Shaping a minibinder against a CAP domain-containing protein

The target was a CAP domain-containing protein, and the sequence used here may represent just one domain of it. Its binding site brought together a strand rich in aliphatic and aromatic side chains, a neighboring helical region, and several loops.

Target sequence: MPSASSRATSRAVPAPPPASSGGPGRAGGPRTTSGTRTSDRTGSGQVNAEAERWSLQLLNEERAKVGLPPVAQKEDLSRFARRWAEVMRRTSFHHSGSERDHLVRHRRTGTSENIVWWSDAGLSAEQAARTLQEMWRKSPGHYRNQTTREWTEVGVGLYHDSSGWWGVHVFSNG

Starting minibinder, 65 residues: MEELLKKIAEIAEKELKKYLESPDYSEEGLMDEMFLDITLMAYENGDYKQFLKMFELYLESKAKR

Folding the sequences together gives this model.
Amino acid sequence: MPSASSRATSRAVPAPPPASSGGPGRAGGPRTTSGTRTSDRTGSGQVNAEAERWSLQLLNEERAKVGLPPVAQKEDLSRFARRWAEVMRRTSFHHSGSERDHLVRHRRTGTSENIVWWSDAGLSAEQAARTLQEMWRKSPGHYRNQTTREWTEVGVGLYHDSSGWWGVHVFSNG
Amino acid sequence: MEELLKKIAEIAEKELKKYLESPDYSEEGLMDEMFLDITLMAYENGDYKQFLKMFELYLESKAKR
Repeated sequence: MPSASSRATSRAVPAPPPASSGGPGRAGGPRTTSGTRTSDRTGSGQVNAEAERWSLQLLNEERAKVGLPPVAQKEDLSRFARRWAEVMRRTSFHHSGSERDHLVRHRRTGTSENIVWWSDAGLSAEQAARTLQEMWRKSPGHYRNQTTREWTEVGVGLYHDSSGWWGVHVFSNG
Repeated sequence: MEELLKKIAEIAEKELKKYLESPDYSEEGLMDEMFLDITLMAYENGDYKQFLKMFELYLESKAKR
């Protein structure tokens, strides 16, 4: 009987979509969100609910692939994740650390956090969510956070401005 | 300029390879890997602004330790 291979997959660089602007369109132009709220008219950005819905869907698709139940989005976690994505845009790319300690309440005993930034501000909401998720998926430690059975809850925040897309997942076990 | 950028990318690749040989799944380790992943992806895509920024952040993170 041949033994099963236990070799871990090599690190793979995410394969970003070639979404650079400036090329002639092949078929149909890129979708732009219409009716977008204009919460930022002076160059600062905003969280993007469509991208956040895609991000949650893609996360739970990955969990299903490895036989895990979906995590439930919780509003207090998402409110934090959205705020943290904006904080990173305005300060630096770094984990929230003790700033998320207050989220450990009720039945929760801990949290984990995935963060990412991608500078292509021209990506659509779906393209951005897929790009950011692939960057997490190809990273062993970030994927481990996403596929931890103990986590039952998630907060999702995706912030978008001229600097690109900033993403945060906060996981918990509540 | 292109030769300097290529050198920086080669350094980032070597650092990432070293990380993956003995990964650190603490948040510090996740940060190091994500800085390097973004650095290399940006280089491959010709986004040298993000490339240089992310590598600078990587170096600053290492210097604080």

On the target, the strand ran from E113 to W118, a loop supplied F93, H94 and H95, and the largely helical region extended from M135 to N145. The starting binder met this surface mainly through its second helix, with additional contacts from helices 1 and 3 and the connecting loops. Each candidate was made from the running best and compared with it. All structures and binding outcomes here were predicted by computer, and none was measured.

The first candidate, I38M, ranked far worse than the starting design. In binder helix 2, I38 had rested against target F93, W118 and M135, and with methionine there the binder could no longer be placed reliably. Both side chains are hydrophobic, so the difference probably lay in shape: compact, branched isoleucine may have fitted this patch better than a longer, more flexible chain. The starting design was kept.

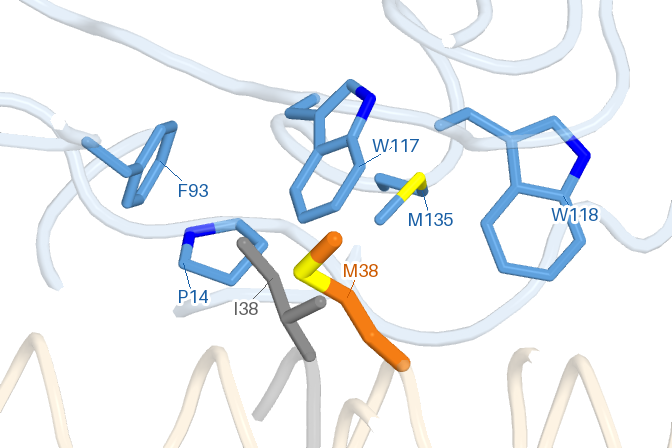
The I38M replacement near target F93, W117, W118 and M135, with the old side chain in gray, the new one in orange and target residues in blue. Dashes in these pictures mark polar contacts in a single prediction; only those that persist from model to model count as bonds in the text.

D37L, one position earlier in helix 2, was predicted to strengthen binding. The aspartate had only grazed target S139, whereas leucine lay against M135 and K138. The binder shifted, giving its E33 a hydrogen bond to the backbone of target G141 and bringing its M34 to M135 and its I38 to W117, although some other contacts lapsed. Leucine plausibly suited the nonpolar surface offered by a methionine and the hydrocarbon stem of a lysine. This candidate became the running best.

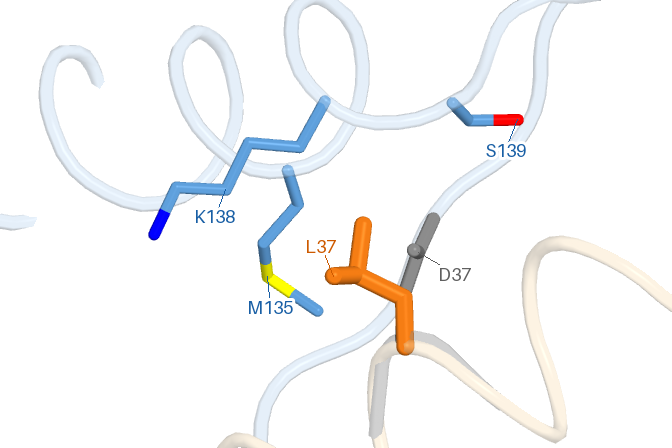
D37L beside target M135, K138 and S139, with the old binder superimposed on the new pose.

With E27V, computed binding stayed about the same. Binder E27, near the start of helix 2, had touched target H95 and formed a salt bridge with R100, but it also lay close to the negatively charged E113. Valine made no lasting target contact. Attraction and repulsion may have roughly cancelled for the glutamate, or new packing elsewhere in the shifted pose may have made up for its loss. The replacement was not carried forward.

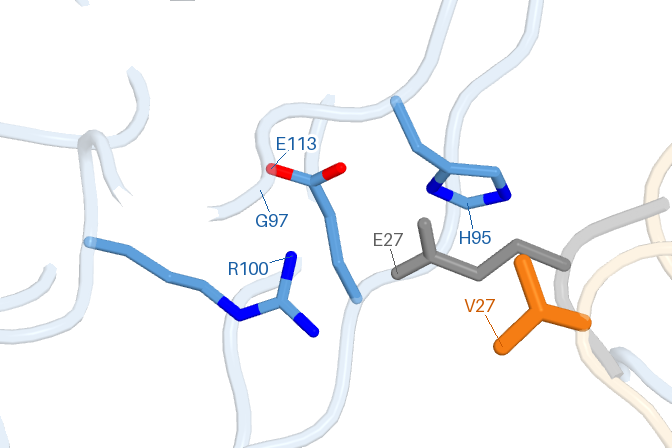
E27V with target H95, R100 and E113.

E27S+L37K was computed to be strongly unfavorable. Serine gave up the salt bridge to target R100 and scarcely reached H95. Lysine lay along target K138 and S139 and hydrogen-bonded to the K138 backbone, but lacked leucine's contact with M135. Since the binder had tolerated losing E27 before, suspicion fell on the lysine, which put a positive charge beside target K138. Neither replacement was tried alone, however, and neither was kept.

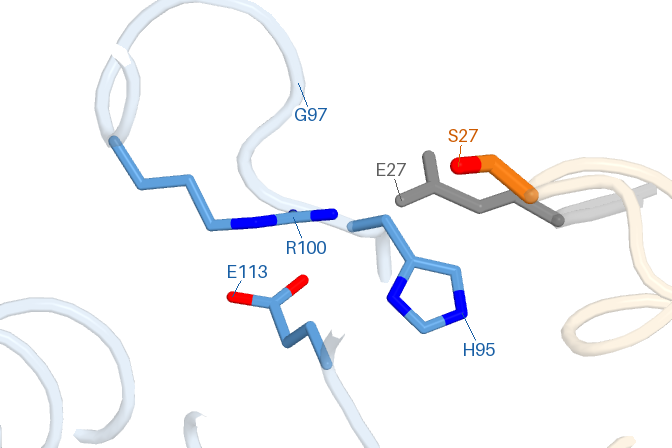
E27S with target H95, R100 and E113.

A42I was predicted to weaken binding greatly. The alanine in binder helix 2 had made only marginal contact with target W118, and the isoleucine variant yielded no dependable binding arrangement. Isoleucine branches right next to the backbone, which may have been awkward at this spot on the helix, but there were no trustworthy contacts against which to check that idea. The running best still carried only D37L.

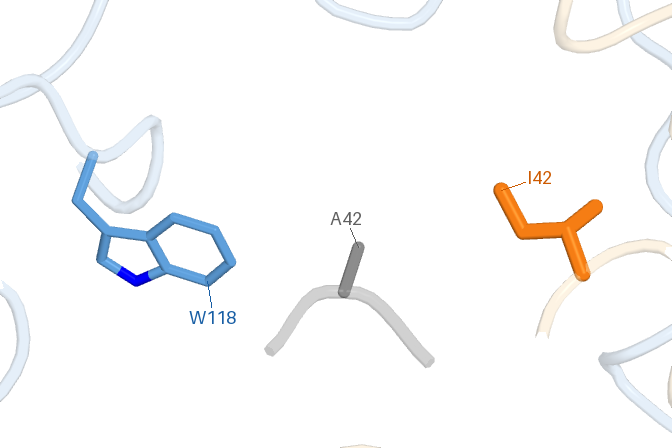
A42I next to target W118, with the variant superimposed on the earlier design's pose.

Computed binding went down sharply with G46L+Q50R, and the pair was dropped. Binder G46, in the loop after helix 2, had no persistent target contact, while Q50 in helix 3 had hydrogen-bonded to target S119. The variant's position on the target was uncertain. Leucine might have strained a turn that relied on glycine's flexibility, or arginine might have fitted poorly near S119; the two effects could not be separated.

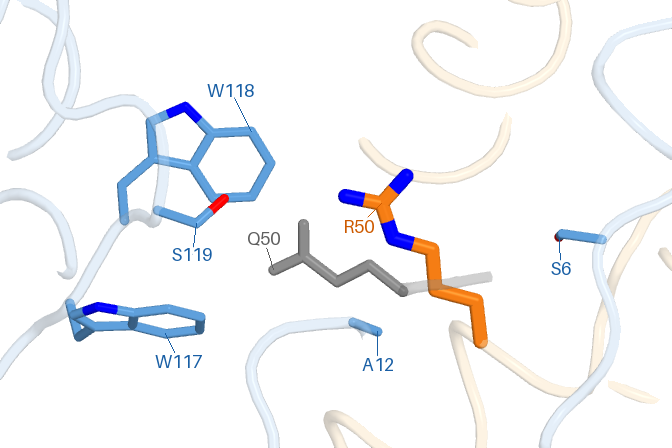
Q50R near target W117, W118 and S119, with the variant overlaid on the earlier design's pose.

The candidate E27V+E33W ranked far worse than the running best. Valine touched target H95 but could not pair with R100. In helix 2, binder E33 had hydrogen-bonded to target S139 and to the backbone of G141; tryptophan kept a bond to S139 and spread over K138, S139 and P140, but lost the bond to G141. Because E27V alone had been neutral, the decline pointed to E33W, at least in this combination. A carboxylate readily accepts a hydrogen bond from a backbone amide, and extra packing apparently could not substitute for that. Both replacements were discarded.

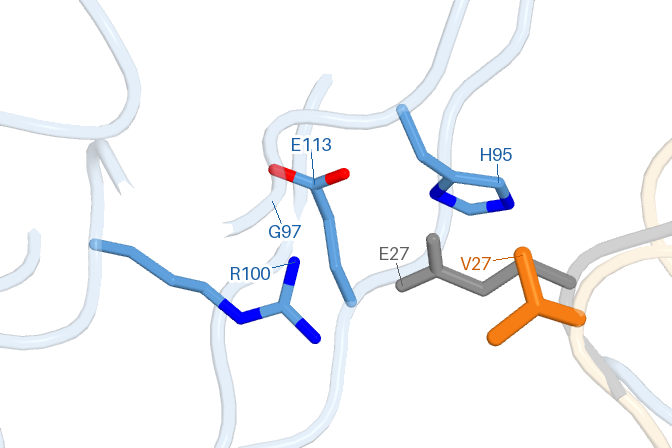
E27V shown among target H95, G97, R100 and E113.

M54R, in binder helix 3, was predicted to diminish binding substantially. In the running best, M54 had no regular partner on the target. Arginine reached target W117, and in the shifted pose binder E27 gained a salt bridge to target R7 while binder M34 reached W136. These gains did not explain the decline, and they showed that added contacts need not mean a better prediction. Methionine stayed.

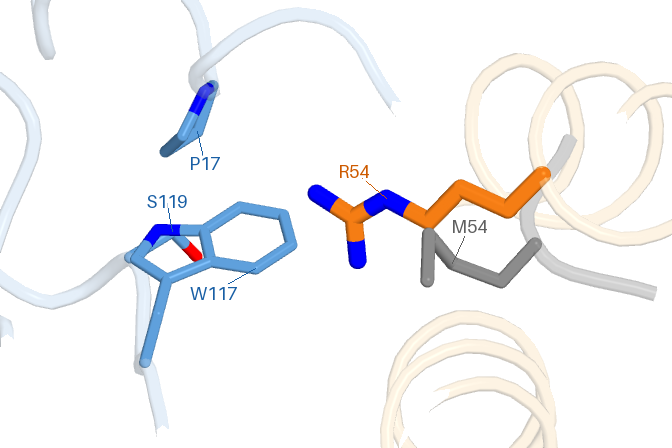
M54R with target P17, W117 and S119.

For M31S, computed binding went far down. Binder M31 had extended from helix 2 onto target F93 and H95. With serine, the binder adopted a different pose, in which this residue merely brushed target R90. A long nonpolar side chain against those two rings probably helped hold the helix in place, a job a small polar one would do poorly. M31 was retained.

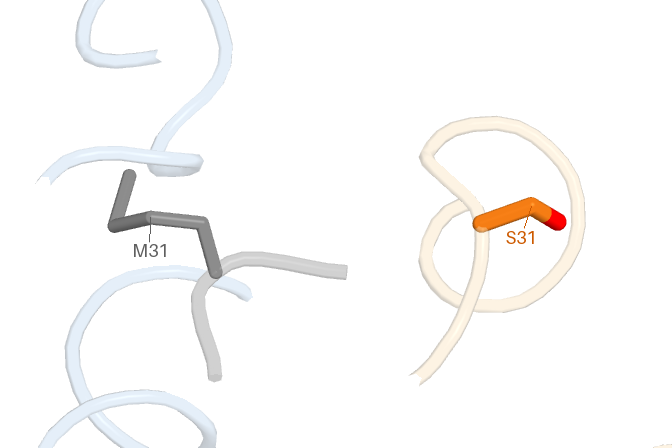
M31S, with the old binder overlaid on the new pose and no target residue near enough to be drawn.

A42H was predicted to boost binding. Where alanine had hardly reached target W118, histidine packed against it, although the accompanying shift cost binder Q50 its hydrogen bond to target S119. Size alone could not account for the gain, given how isoleucine had fared here. More likely, a flat ring on an unbranched stem could meet the tryptophan without crowding near the helix backbone. A42H joined D37L in the running best.

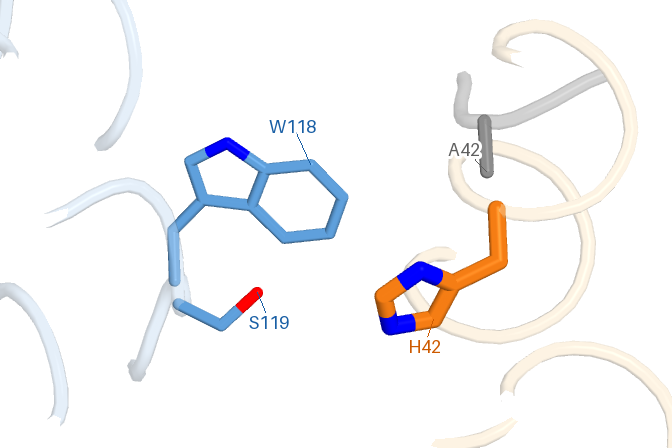
A42H beside target W118 and S119.

R65Y, at the binder's C-terminus, ranked much worse and was set aside. Neither arginine nor tyrosine held a consistent contact with the target. The pose shifted, but the contacts offered no explanation for the result.

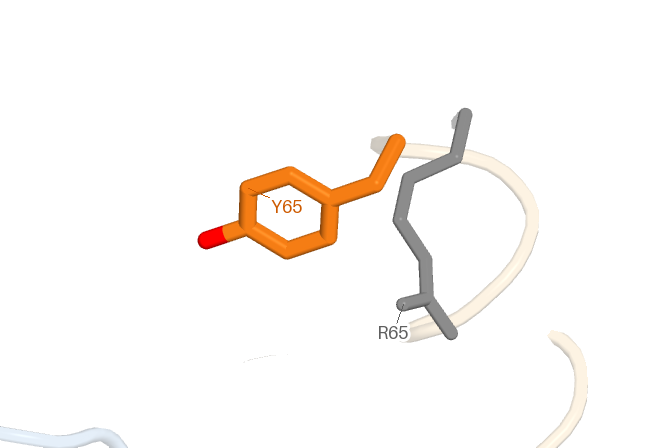
R65Y, with the old binder superimposed on the new pose and no target residue within drawing range.

L30Q+N45Q, with replacements toward opposite ends of helix 2, was computed to be favorable. Binder Q30 preserved leucine's packing against target G141 and H142 and added a hydrogen bond to N145. Binder Q45, one methylene longer than asparagine, settled against target W118, which N45 had only skimmed. As the pose adjusted, binder Y25 reached target P140, M34 reached W136 and H42 reached W117, while binder L37 left M135. The new hydrogen bond and the longer reach were both plausible contributors, but neither was isolated. Both replacements entered the running best.

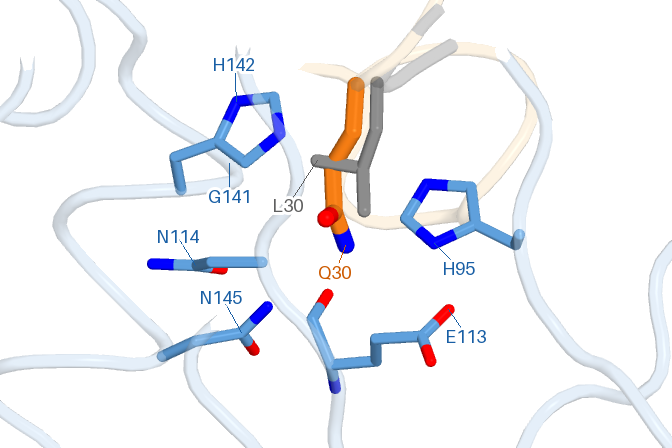
L30Q with target H95, G141, H142 and N145.

Q30Y+Q45E was predicted to weaken binding markedly. Tyrosine still lay against target G141 and H142 and hydrogen-bonded to N145, and glutamate still touched W118, so the contacts did not reveal the cause. The bulk of the aromatic ring or the cost of placing a charge against tryptophan could have been responsible. The binder kept both glutamines.

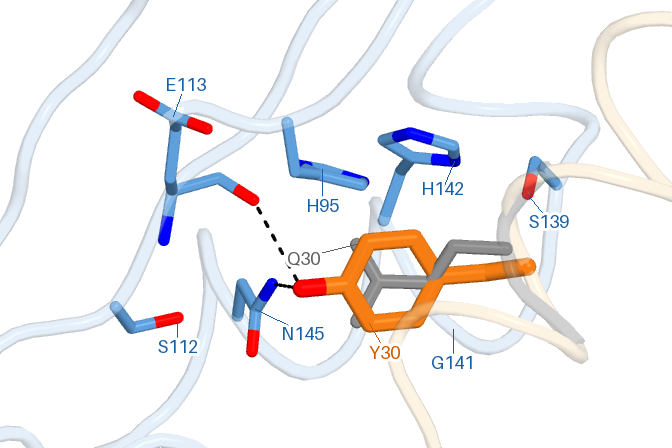
Q30Y with target H95, G141, H142 and N145.

The candidate M34I ranked worse. From the middle of helix 2, binder M34 had reached among target F93, V116, M135, W136 and H142. Isoleucine kept these partners except W136, and binder H42 lost touch with target W117 as the pose moved. The shorter, branched side chain seemed unable to fill this pocket as deeply, and it was not adopted.

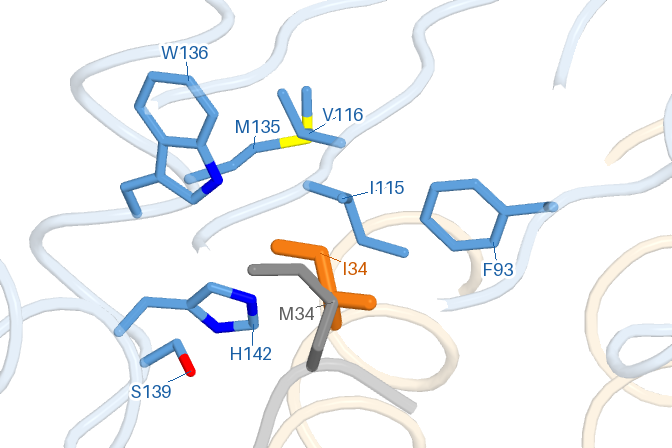
M34I among target F93, V116, M135, W136 and H142.

Y25F left predicted binding essentially unchanged. In the loop before binder helix 2, either ring rested on target P140, G141 and R144. This suggested that the tyrosine hydroxyl added little, although the need for the ring itself was not tested. The running best kept its tyrosine.

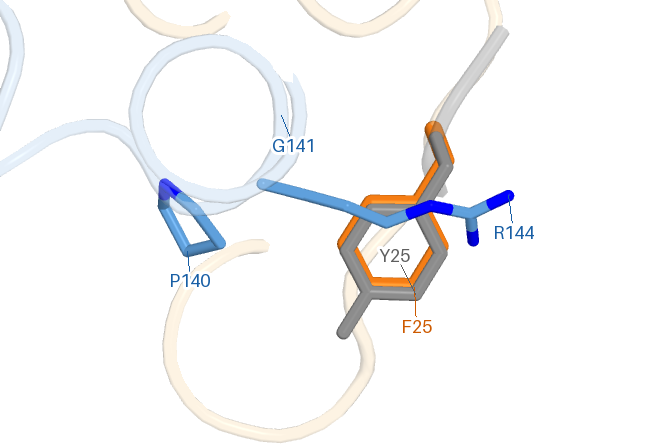
Y25F against target P140, G141 and R144.

M34F was computed to be highly unfavorable and was not kept. Phenylalanine touched all of methionine's target partners and S139 as well, but binder M31 lost contact with target H94, and binder M54 with W117. The rigid ring may have been too bulky to fit without disturbing packing elsewhere. Together with M34I, this suggested a pocket suited to a long, slender, flexible side chain.

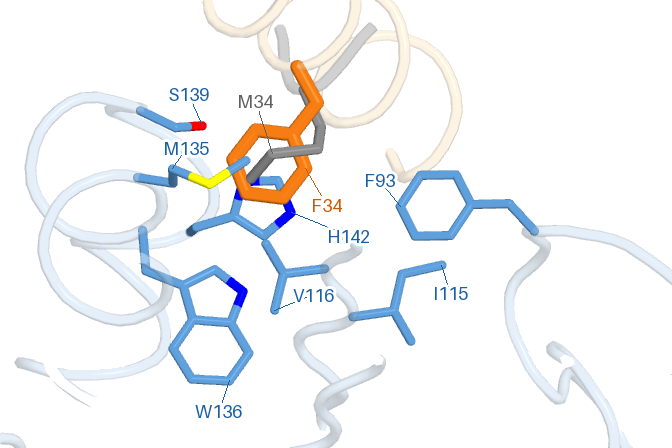
M34F among target F93, V116, M135, W136, S139 and H142.

The best design overall carried L30Q+D37L+A42H+N45Q. It ranked far better than the starting design, and its interface was predicted with confidence.

Final sequence: MEELLKKIAEIAEKELKKYLESPDYSEEGQMDEMFLLITLMHYEQGDYKQFLKMFELYLESKAKR

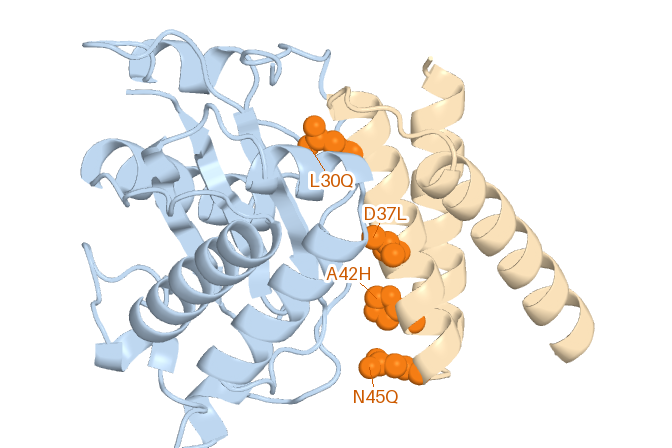
The whole final complex, with the target in pale blue, the binder in pale orange and the side chains that differ from the start as orange spheres.

For this target, the predictions favored a binder helix with a closely fitted nonpolar center: M31 against target F93 and H95, M34 in the pocket lined by F93, V116, M135, W136 and H142, and I38 against W117, W118 and M135. Binder F35 and M41 added to this face but were never varied. Around that center, the predictions favored leucine at binder position 37 beside target K138, histidine at 42 against target W118, and glutamines at 30 and 45, tested only as a pair, reaching target N145 and W118. Glutamate at binder position 33, hydrogen-bonded to target S139 and G141, also appeared worth keeping, whereas the salt bridge of binder E27 and the hydroxyl of Y25 seemed dispensable.

In the binder, the predictions disfavored a small polar residue at 31, isoleucine or phenylalanine at 34, methionine at 38, isoleucine at 42 and probably tryptophan at 33. They also went against the pairs E27S+L37K, G46L+Q50R and Q30Y+Q45E and, for unclear reasons, against M54R and R65Y. Hydrophobicity alone was a poor guide at the center of this interface, where the favored side chains appeared to be those whose length, branching and flexibility matched the surface they faced.